Scientist: The surface this nanobody covers is a patch of helices and loops on a CSN8/PSMD8/EIF3K domain-containing protein from Panicoideae.

The target sequence is: MDLSAVQAALSDKSYTAVASLCDELLLQAASKGTNTDEWPYSVHLLAHLYINDLNSARFFWKSLPQEVKDTRPELAAVWRIGQCLWNRDYAGVNTAAQGFEWGPDLTEFITAFLEIW

The starting binder is: QVQLQESGGGLVQAGGSLRLSCAVSGSTVSEYLMGWYRQAPGKQREFVASIGRKGITYYRDSVKGRFTISRDNAKNTVYLQMNSLKPEDTAVYYCNAQDLSSGWSLNYPTYWGQGTQVTVSS

Predicted complex (target, then binder):
């Protein structure tokens, strides 16, 4: 699966574009039957939170197999941030963001997310 | 070449404790996001706990408060202290290391141990 457009958007800090890029690429992968084992679920979920599209974030989370939710702690940590946003628990957002060591790609994205929150 | 060797598994009564160890060789433990996963018979592998390079810990909700992950850099080893064990904690426990130095890739190289059996009897 070619994720170069997503990687470029992250490198350029074009975070508002990431959600639609991920949506389009995932739809293309599904129509072609492409394997999504290496899909960047954490980036995709955070992108919806970044543009304050909480409904799309919930739809995305609900569509995920339980196996993905159970085996990807970074993804679960992003979901916890989303849950805090639903409840307007802004202290909880900061706690959840500080309570996980994000991968390098997500570290900058999380930082930018916290700046607009 | 990174190698992970788990130890410390065994049979224990419900309510008891065990400490799992994961010895790292071929690299330095503090350069990785270290984690524990478990797989019960007939179930998929699931995340248990992780400790990041900065020492930040993260736990599956069902083990939070009962399990503690720690790291000893001098011994190049990660531990999982498991207290108040329940029969549902019965599984093969795997040590895991993720190399977060690959900042352009969204998939980090991952290394697994061979696993250690934990059995909790009622």
């Amino acid at each position: 699966m070619d994720l170069s457009a997503v990687q470029a958007a992250l490198s350029d800090k074009s975070y508002t574009a990431v959600a639609s890029l991920c949506d389009e690429l995932l739809l293309q992968a599904a129509s072609k039957g492409t394997n999504t084992d290496e899909w960047p679920y954490s980036v995709h979920l955070l992108a919806h939170l970044y543009i304050n599209d909480l409904n799309s974030a919930r739809f995305f989370w609900k569509s995920l197999p339980q196996e993905v939710k159970d085996t990807r702690p970074e993804l679960a940590a992003v979901w916890r941030i989303g849950q805090c946003l639903w409840n307007r628990d802004y202290a909880g957002v900061n706690t959840a963001a500080q309570g996980f060591e994000w991968g390098p790609d997500l570290t900058e994205f999380i930082t930018a997310f916290l700046e607009i929150w | 070449q990174v190698q992970l060797q788990e130890s410390g598994g065994g049979l224990v009564q419900a309510g008891g404790s065990l400490r799992l160890s994961c010895a790292v060789s071929g690299s330095t433990v503090s350069e990785y996001l270290m984690g524990w996963y478990r797989q019960a018979p007939g179930k998929q592998r699931e995340f248990v706990a992780s400790i990041g390079r900065k020492g930040i810990t993260y736990y599956r909700d069902s083990v939070k408060g009962r399990f503690t992950i720690s790291r000893d850099n001098a011994k190049n080893t990660v531990y999982l202290q498991m207290n108040s064990l329940k029969p549902e904690d019965t599984a093969v426990y795997y040590c895991n290391a993720q190399d977060l130095s690959s900042g352009w890739s969204l998939n980090y190289p991952t290394y697994w141990g061979q696993g250690t059996q934990v059995t909790v009897s009622s």

Colleague: Numbering runs sequentially along each chain, without an antibody scheme. All structures and effects of changes here are computed predictions, not measurements.

Scientist: Binder G55 grazes target E101, Y58 lies against target P73, A77, R80 and F100, and Y108 rests on target P104. Is predicted binding lower or higher after G55N, Y58D and Y108N?

Colleague: Lower, with no reliable placement of the binder. Losing the broad Y58 contact may matter, but the changes can't be separated.

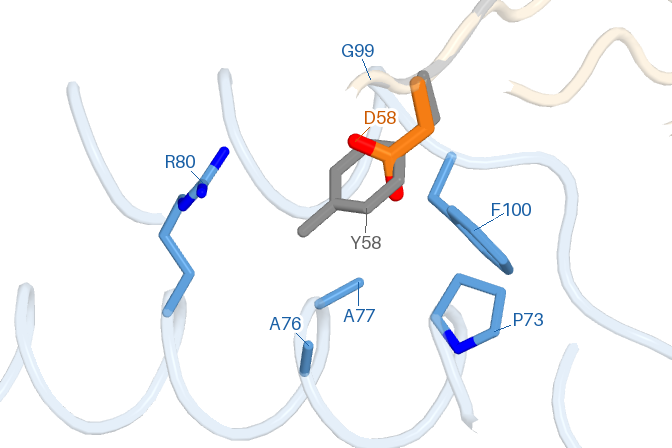
Y58D overlaid on the earlier pose near target P73, A77, R80 and F100, with the old side chain gray, the new one orange and target residues blue. Dashes in these pictures mark polar contacts in a single prediction; the text goes by what most predictions agree on, which may be fewer bonds.

Scientist: Binder G52 brushes target E101, while L100 and Y108 sit against target G103 and P104. Is G52N with L100T and Y108I an upgrade over the starting design?

Colleague: No, it's a predicted downgrade, and the pose is uncertain. The binder may fit this target stretch less well, though no single change can be blamed.

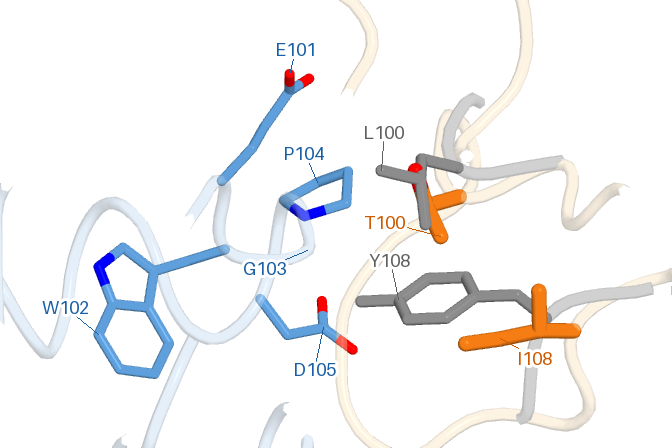
Y108I and L100T overlaid on the earlier pose, beside target G103 and P104.

Scientist: E31, in the binder's CDR1 loop, has no lasting target contact. Would E31S likely compromise the hold?

Colleague: Unlikely; the predicted hold stays about the same. Serine finds no partner either, which may explain it, although binder W104 loses contact with target Q7. The change isn't kept.

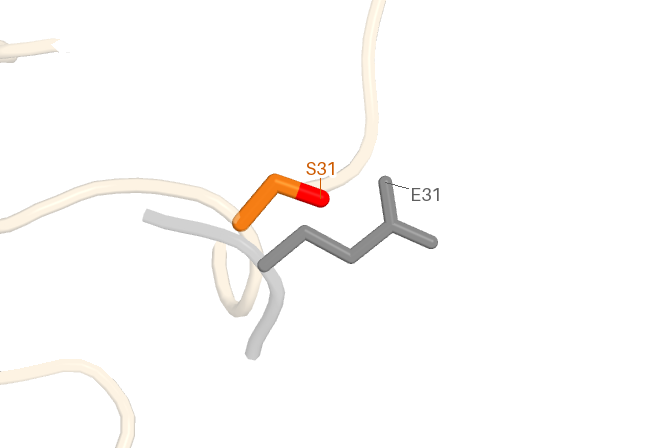
E31S, with no target residue near enough to draw.

Scientist: Binder Y58 covers the patch around target P73, L106 meets target P40, and Y108 meets target P104. Assume Y58S, L106F and Y108W are introduced. Is binding predicted to drop?

Colleague: Yes, it's predicted to drop, and no dependable pose emerges. Serine may cover too little, or the larger CDR3 side chains may fit poorly.

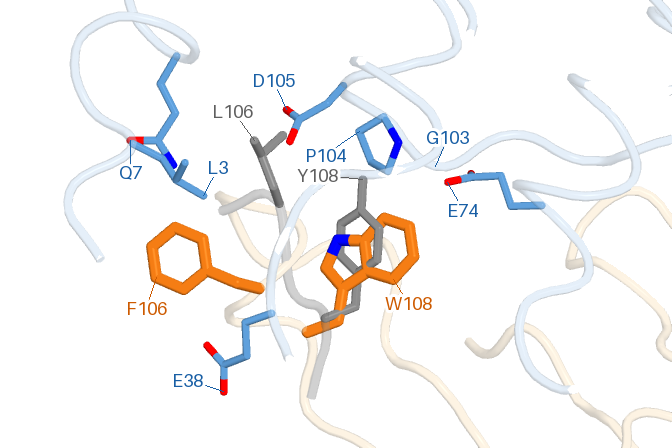
L106F and Y108W overlaid on the earlier pose, near target Q7, E38, E74 and P104.

Scientist: Binder Q98, in CDR3, makes no consistent target contact. Is predicted binding lower or higher after Q98E?

Colleague: Lower. The binder's placement becomes uncertain, and the contacts don't explain why.

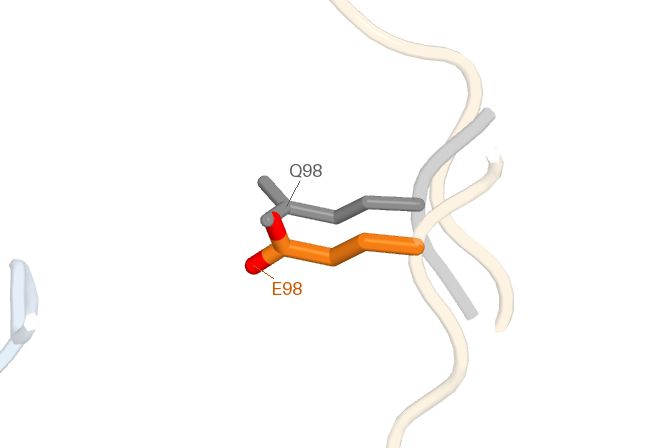
Q98E, with no target residue close enough to show.

Scientist: Binder W104, also in CDR3, leans on target Q7. Is W104G an upgrade?

Colleague: No, a predicted downgrade, without a trustworthy pose. Glycine removes a large packing surface and may also loosen the loop.

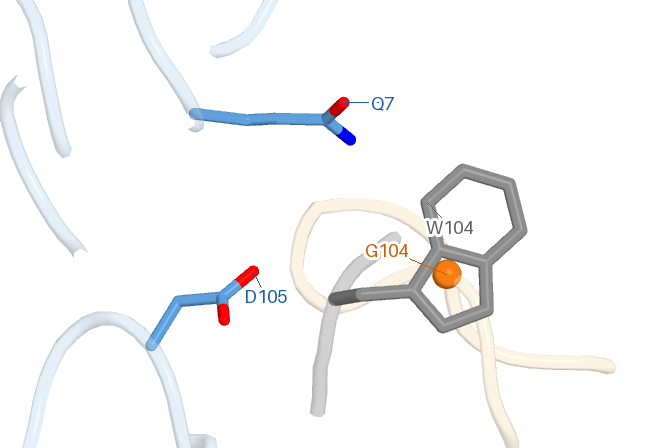
W104G overlaid on the earlier pose, beside target Q7 and D105.

Scientist: Binder Y58, in CDR2, spans target P73, A77, R80 and F100. Would Y58I alone compromise the hold?

Colleague: Yes, the hold is expected to weaken, and the pose is unresolved. Hydrophobicity alone seems insufficient; a flat ring probably covers this patch better than a branched chain.

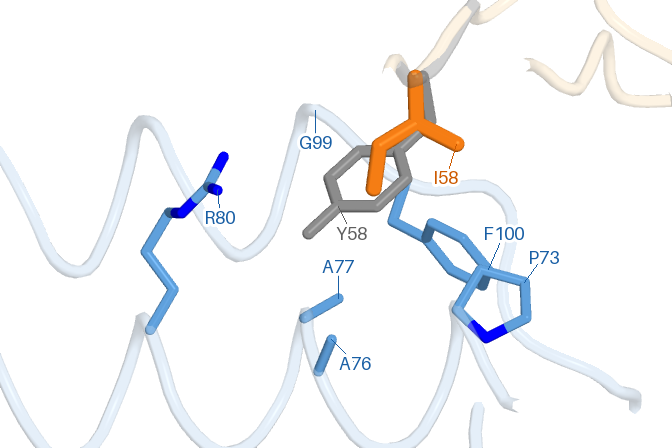
Y58I overlaid on the earlier pose, near target P73, A77, R80 and F100.

Scientist: The binder's own G103 skims target P104 and D105. Assume G103N is introduced. Is binding predicted to drop?

Colleague: Yes, it's predicted to fall, with no clear placement. This part of CDR3 may need glycine's small size or backbone freedom.

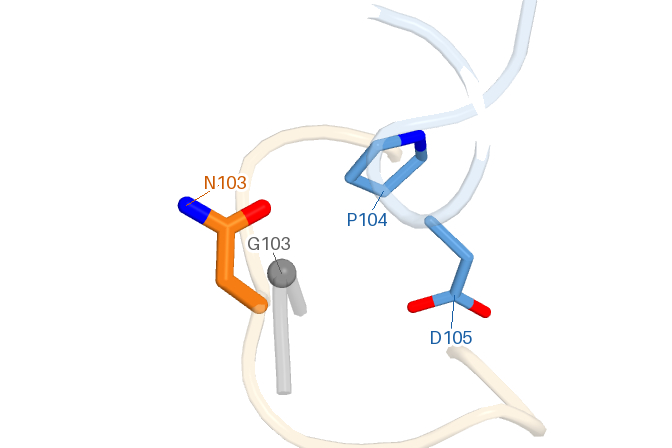
Binder G103N beside target P104 and D105.

Scientist: The working design is still the starting one, whose L33, in CDR1, has no stable target contact. Is predicted binding lower or higher after L33R?

Colleague: Much higher, and this becomes the working design. R33 forms a salt bridge with target E74, lies against target F100 and hydrogen-bonds to the backbone of target E101. Its reach and positive charge probably suit this acidic site, outweighing the hydrogen bonds lost by binder K54 and N107.

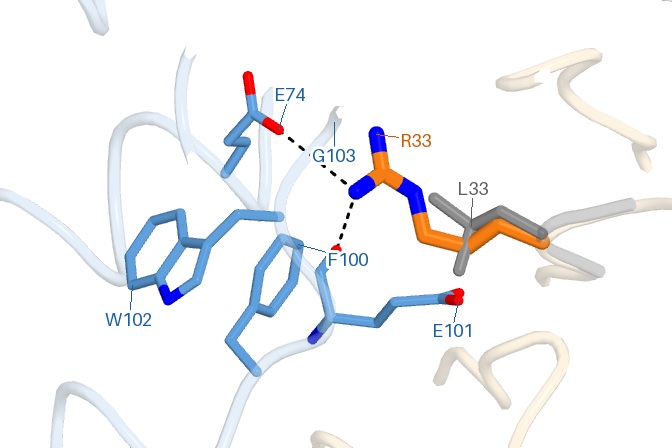
L33R among target E74, F100 and E101.

Scientist: With binder R33 now engaging target E74, F100 and E101, is R33H an upgrade over the working design?

Colleague: No, it's a large predicted downgrade. Histidine only grazes target E101, and binder R53 loses its salt bridge to that residue. Shorter and mostly uncharged, histidine probably can't replace the link to target E74.

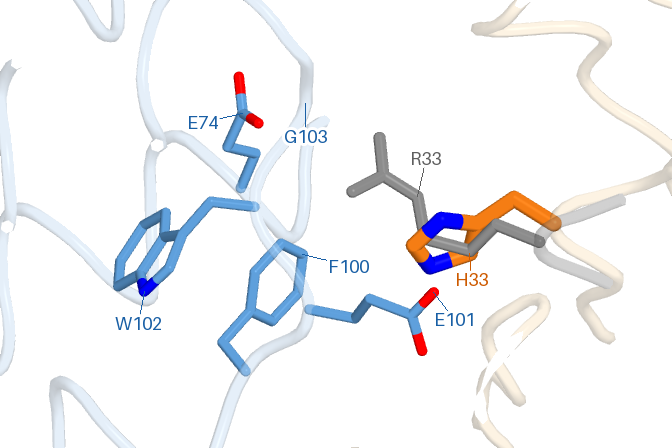
R33H near target E74, F100 and E101.

Scientist: Binder L106 now contacts target L3, Q7, P40 and V43, while binder Q98 and T110 have no regular target partners. Would Q98E, L106G and T110Q compromise the hold?

Colleague: Unlikely; the hold is predicted to tighten, and all three join the working design. The G106 backbone hydrogen-bonds to target E74, and binder W104 gains packing against target L3, V6 and L10. Glycine may let CDR3 settle differently, but its share isn't isolated. Q98E was unfavorable alone in the starting design, so it may depend on context or simply be carried along.

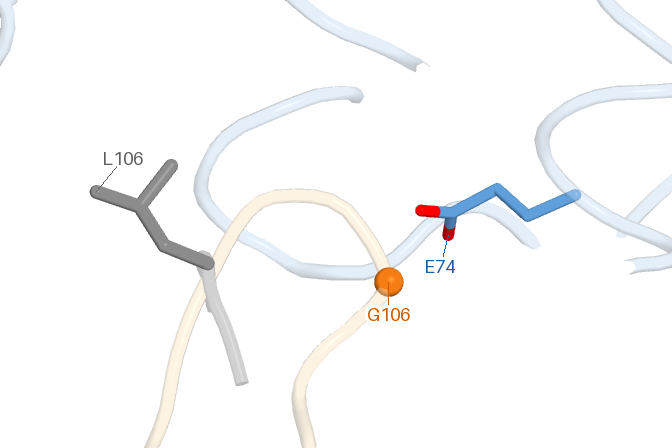
L106G beside target E74, with the old binder overlaid on the new pose.

Scientist: Binder R53 salt-bridges target E101. S105 hydrogen-bonds to the backbone of target P40, S42 and V43, and through its own backbone to target D105. G106 bonds to target E74. Assume R53W, S105N and G106R are introduced. Is binding predicted to drop?

Colleague: Yes, a drop is predicted. W53 hydrogen-bonds to target E101 but lacks the salt bridge, and N105 keeps only the bond to target D105. R106 rests on target P40, close to the like charge of target R72. Any of these could contribute.

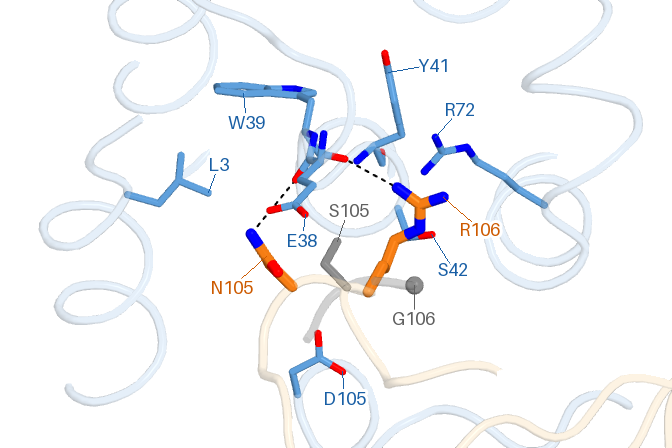
S105N and G106R near target S42, R72 and D105.

Scientist: Binder R33 pairs with target E74, and G52 brushes target E101. N107 now hydrogen-bonds to target R72 and the backbone of target E38 and W39. Is predicted binding lower or higher after R33D, G52S and N107M?

Colleague: Far lower, with no credible pose. Aspartate probably repels target E74, and methionine can't supply asparagine's side-chain hydrogen bonds, though their separate costs are unknown.

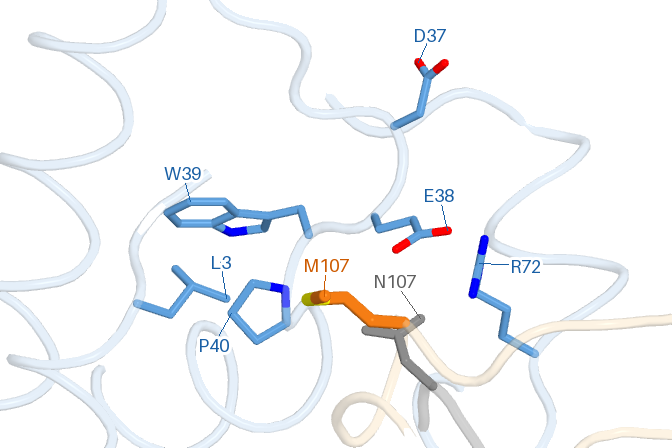
N107M near target E38, W39 and R72.

Scientist: Binder R33 touches target F100 as well as E74 and E101. Is R33Y an upgrade?

Colleague: No, it's a steep predicted downgrade. Tyrosine still meets target F100, but the salt bridge to target E74 goes, as does binder R53's to target E101. Packing alone appears insufficient here.

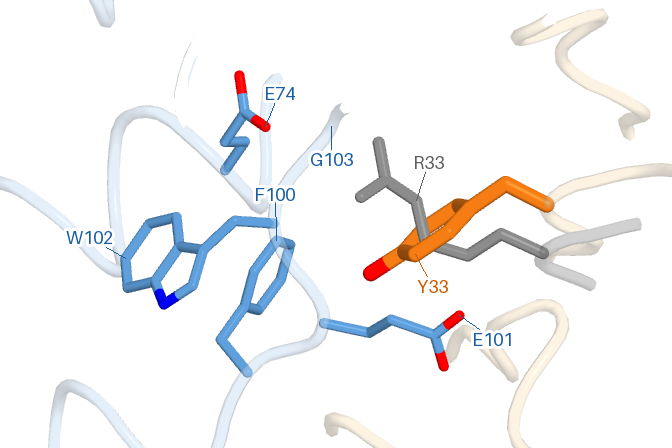
R33Y beside target E74, F100 and E101.

Scientist: Binder S50 and G52 lightly touch target F100 and E101 respectively, and Y58 covers the patch around target P73. Would S50D, G52E and Y58D compromise the hold?

Colleague: Yes, severely, according to the prediction. D50 just reaches target P73, and D58 just reaches target R80. E52 packs against target F100 and E101 and bonds to the latter's backbone, but sits near its negative charge. Binder R33 also loses its salt bridge to target E74. Added negative charge and lost ring packing are both plausible causes.

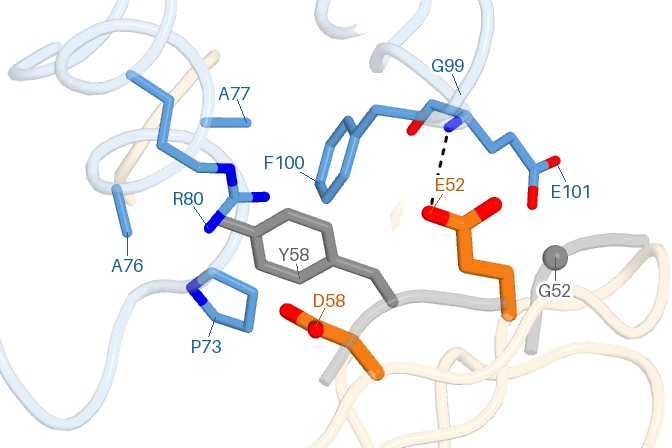
Y58D and G52E near target P73, R80, F100 and E101.

Scientist: Binder K54 skims target E101, and W104 nestles among target L3, V6, Q7, L10, P40, V43 and D105. Y108 hydrogen-bonds to target E74 and D105. Assume K54G, W104Y and Y108F are introduced. Is binding predicted to drop?

Colleague: No, it's predicted to stay about level, so the working design stands. G54 has no lasting contact, Y104 meets only target L3, and F108 rests on target G103 and P104. Binder S105 gains a hydrogen bond to target E74, which may compensate, but the contacts don't fully explain the tolerance.

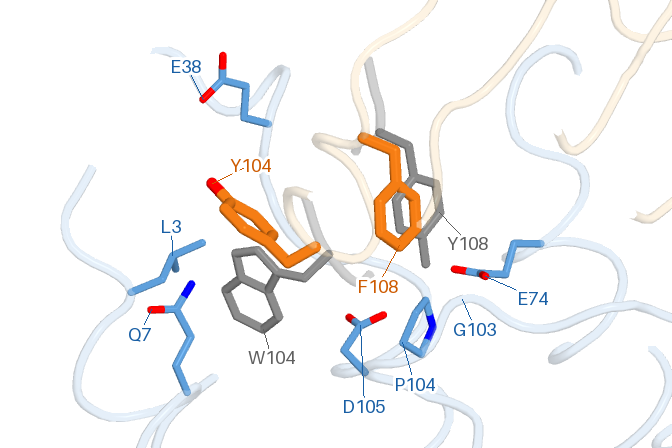
W104Y and Y108F near target L3, E74, G103 and P104.

Scientist: Which design comes out best overall?

Colleague: The one carrying L33R, Q98E, L106G and T110Q. It is predicted to bind far better than the start, with a confidently modelled interface.

Its sequence is: QVQLQESGGGLVQAGGSLRLSCAVSGSTVSEYRMGWYRQAPGKQREFVASIGRKGITYYRDSVKGRFTISRDNAKNTVYLQMNSLKPEDTAVYYCNAEDLSSGWSGNYPQYWGQGTQVTVSS

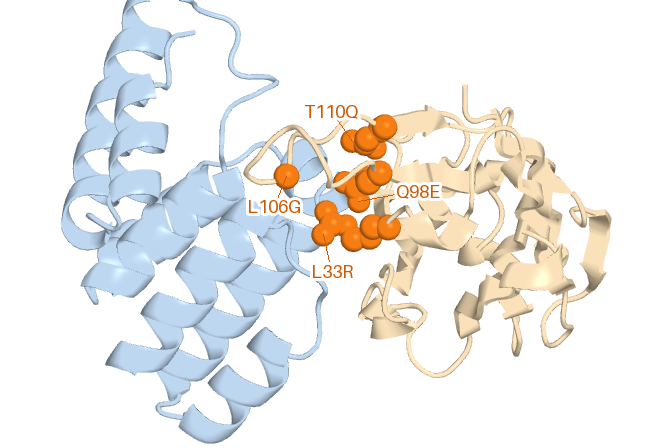
The final complex, with the target pale blue, the binder pale orange and side chains that differ from the start as orange spheres.

Scientist: So what does this target want from a binder?

Colleague: The predictions favor long, positive side chains facing target E74 and E101. The clearest case is binder R33, where leucine, histidine and tyrosine all fare far worse, and binder R53 adds a salt bridge to target E101. They also favor binder Y58's ring across target P73, A77, R80 and F100. The framework contributes untested contacts, including binder F47 and R60 with target D70, and D61 with target R80.

In the binder's CDR3, the favored arrangement has glycine at 103 and 106, an aromatic at 104 facing the target's first helix, and small polar S105 and N107 bonding to target backbone. Support for 105 through 107 comes only from combined changes. The predictions argue against removing the rings at binder 58 or 104, loading 33 or CDR2 with acids and, more tentatively, placing positive charge beside target R72.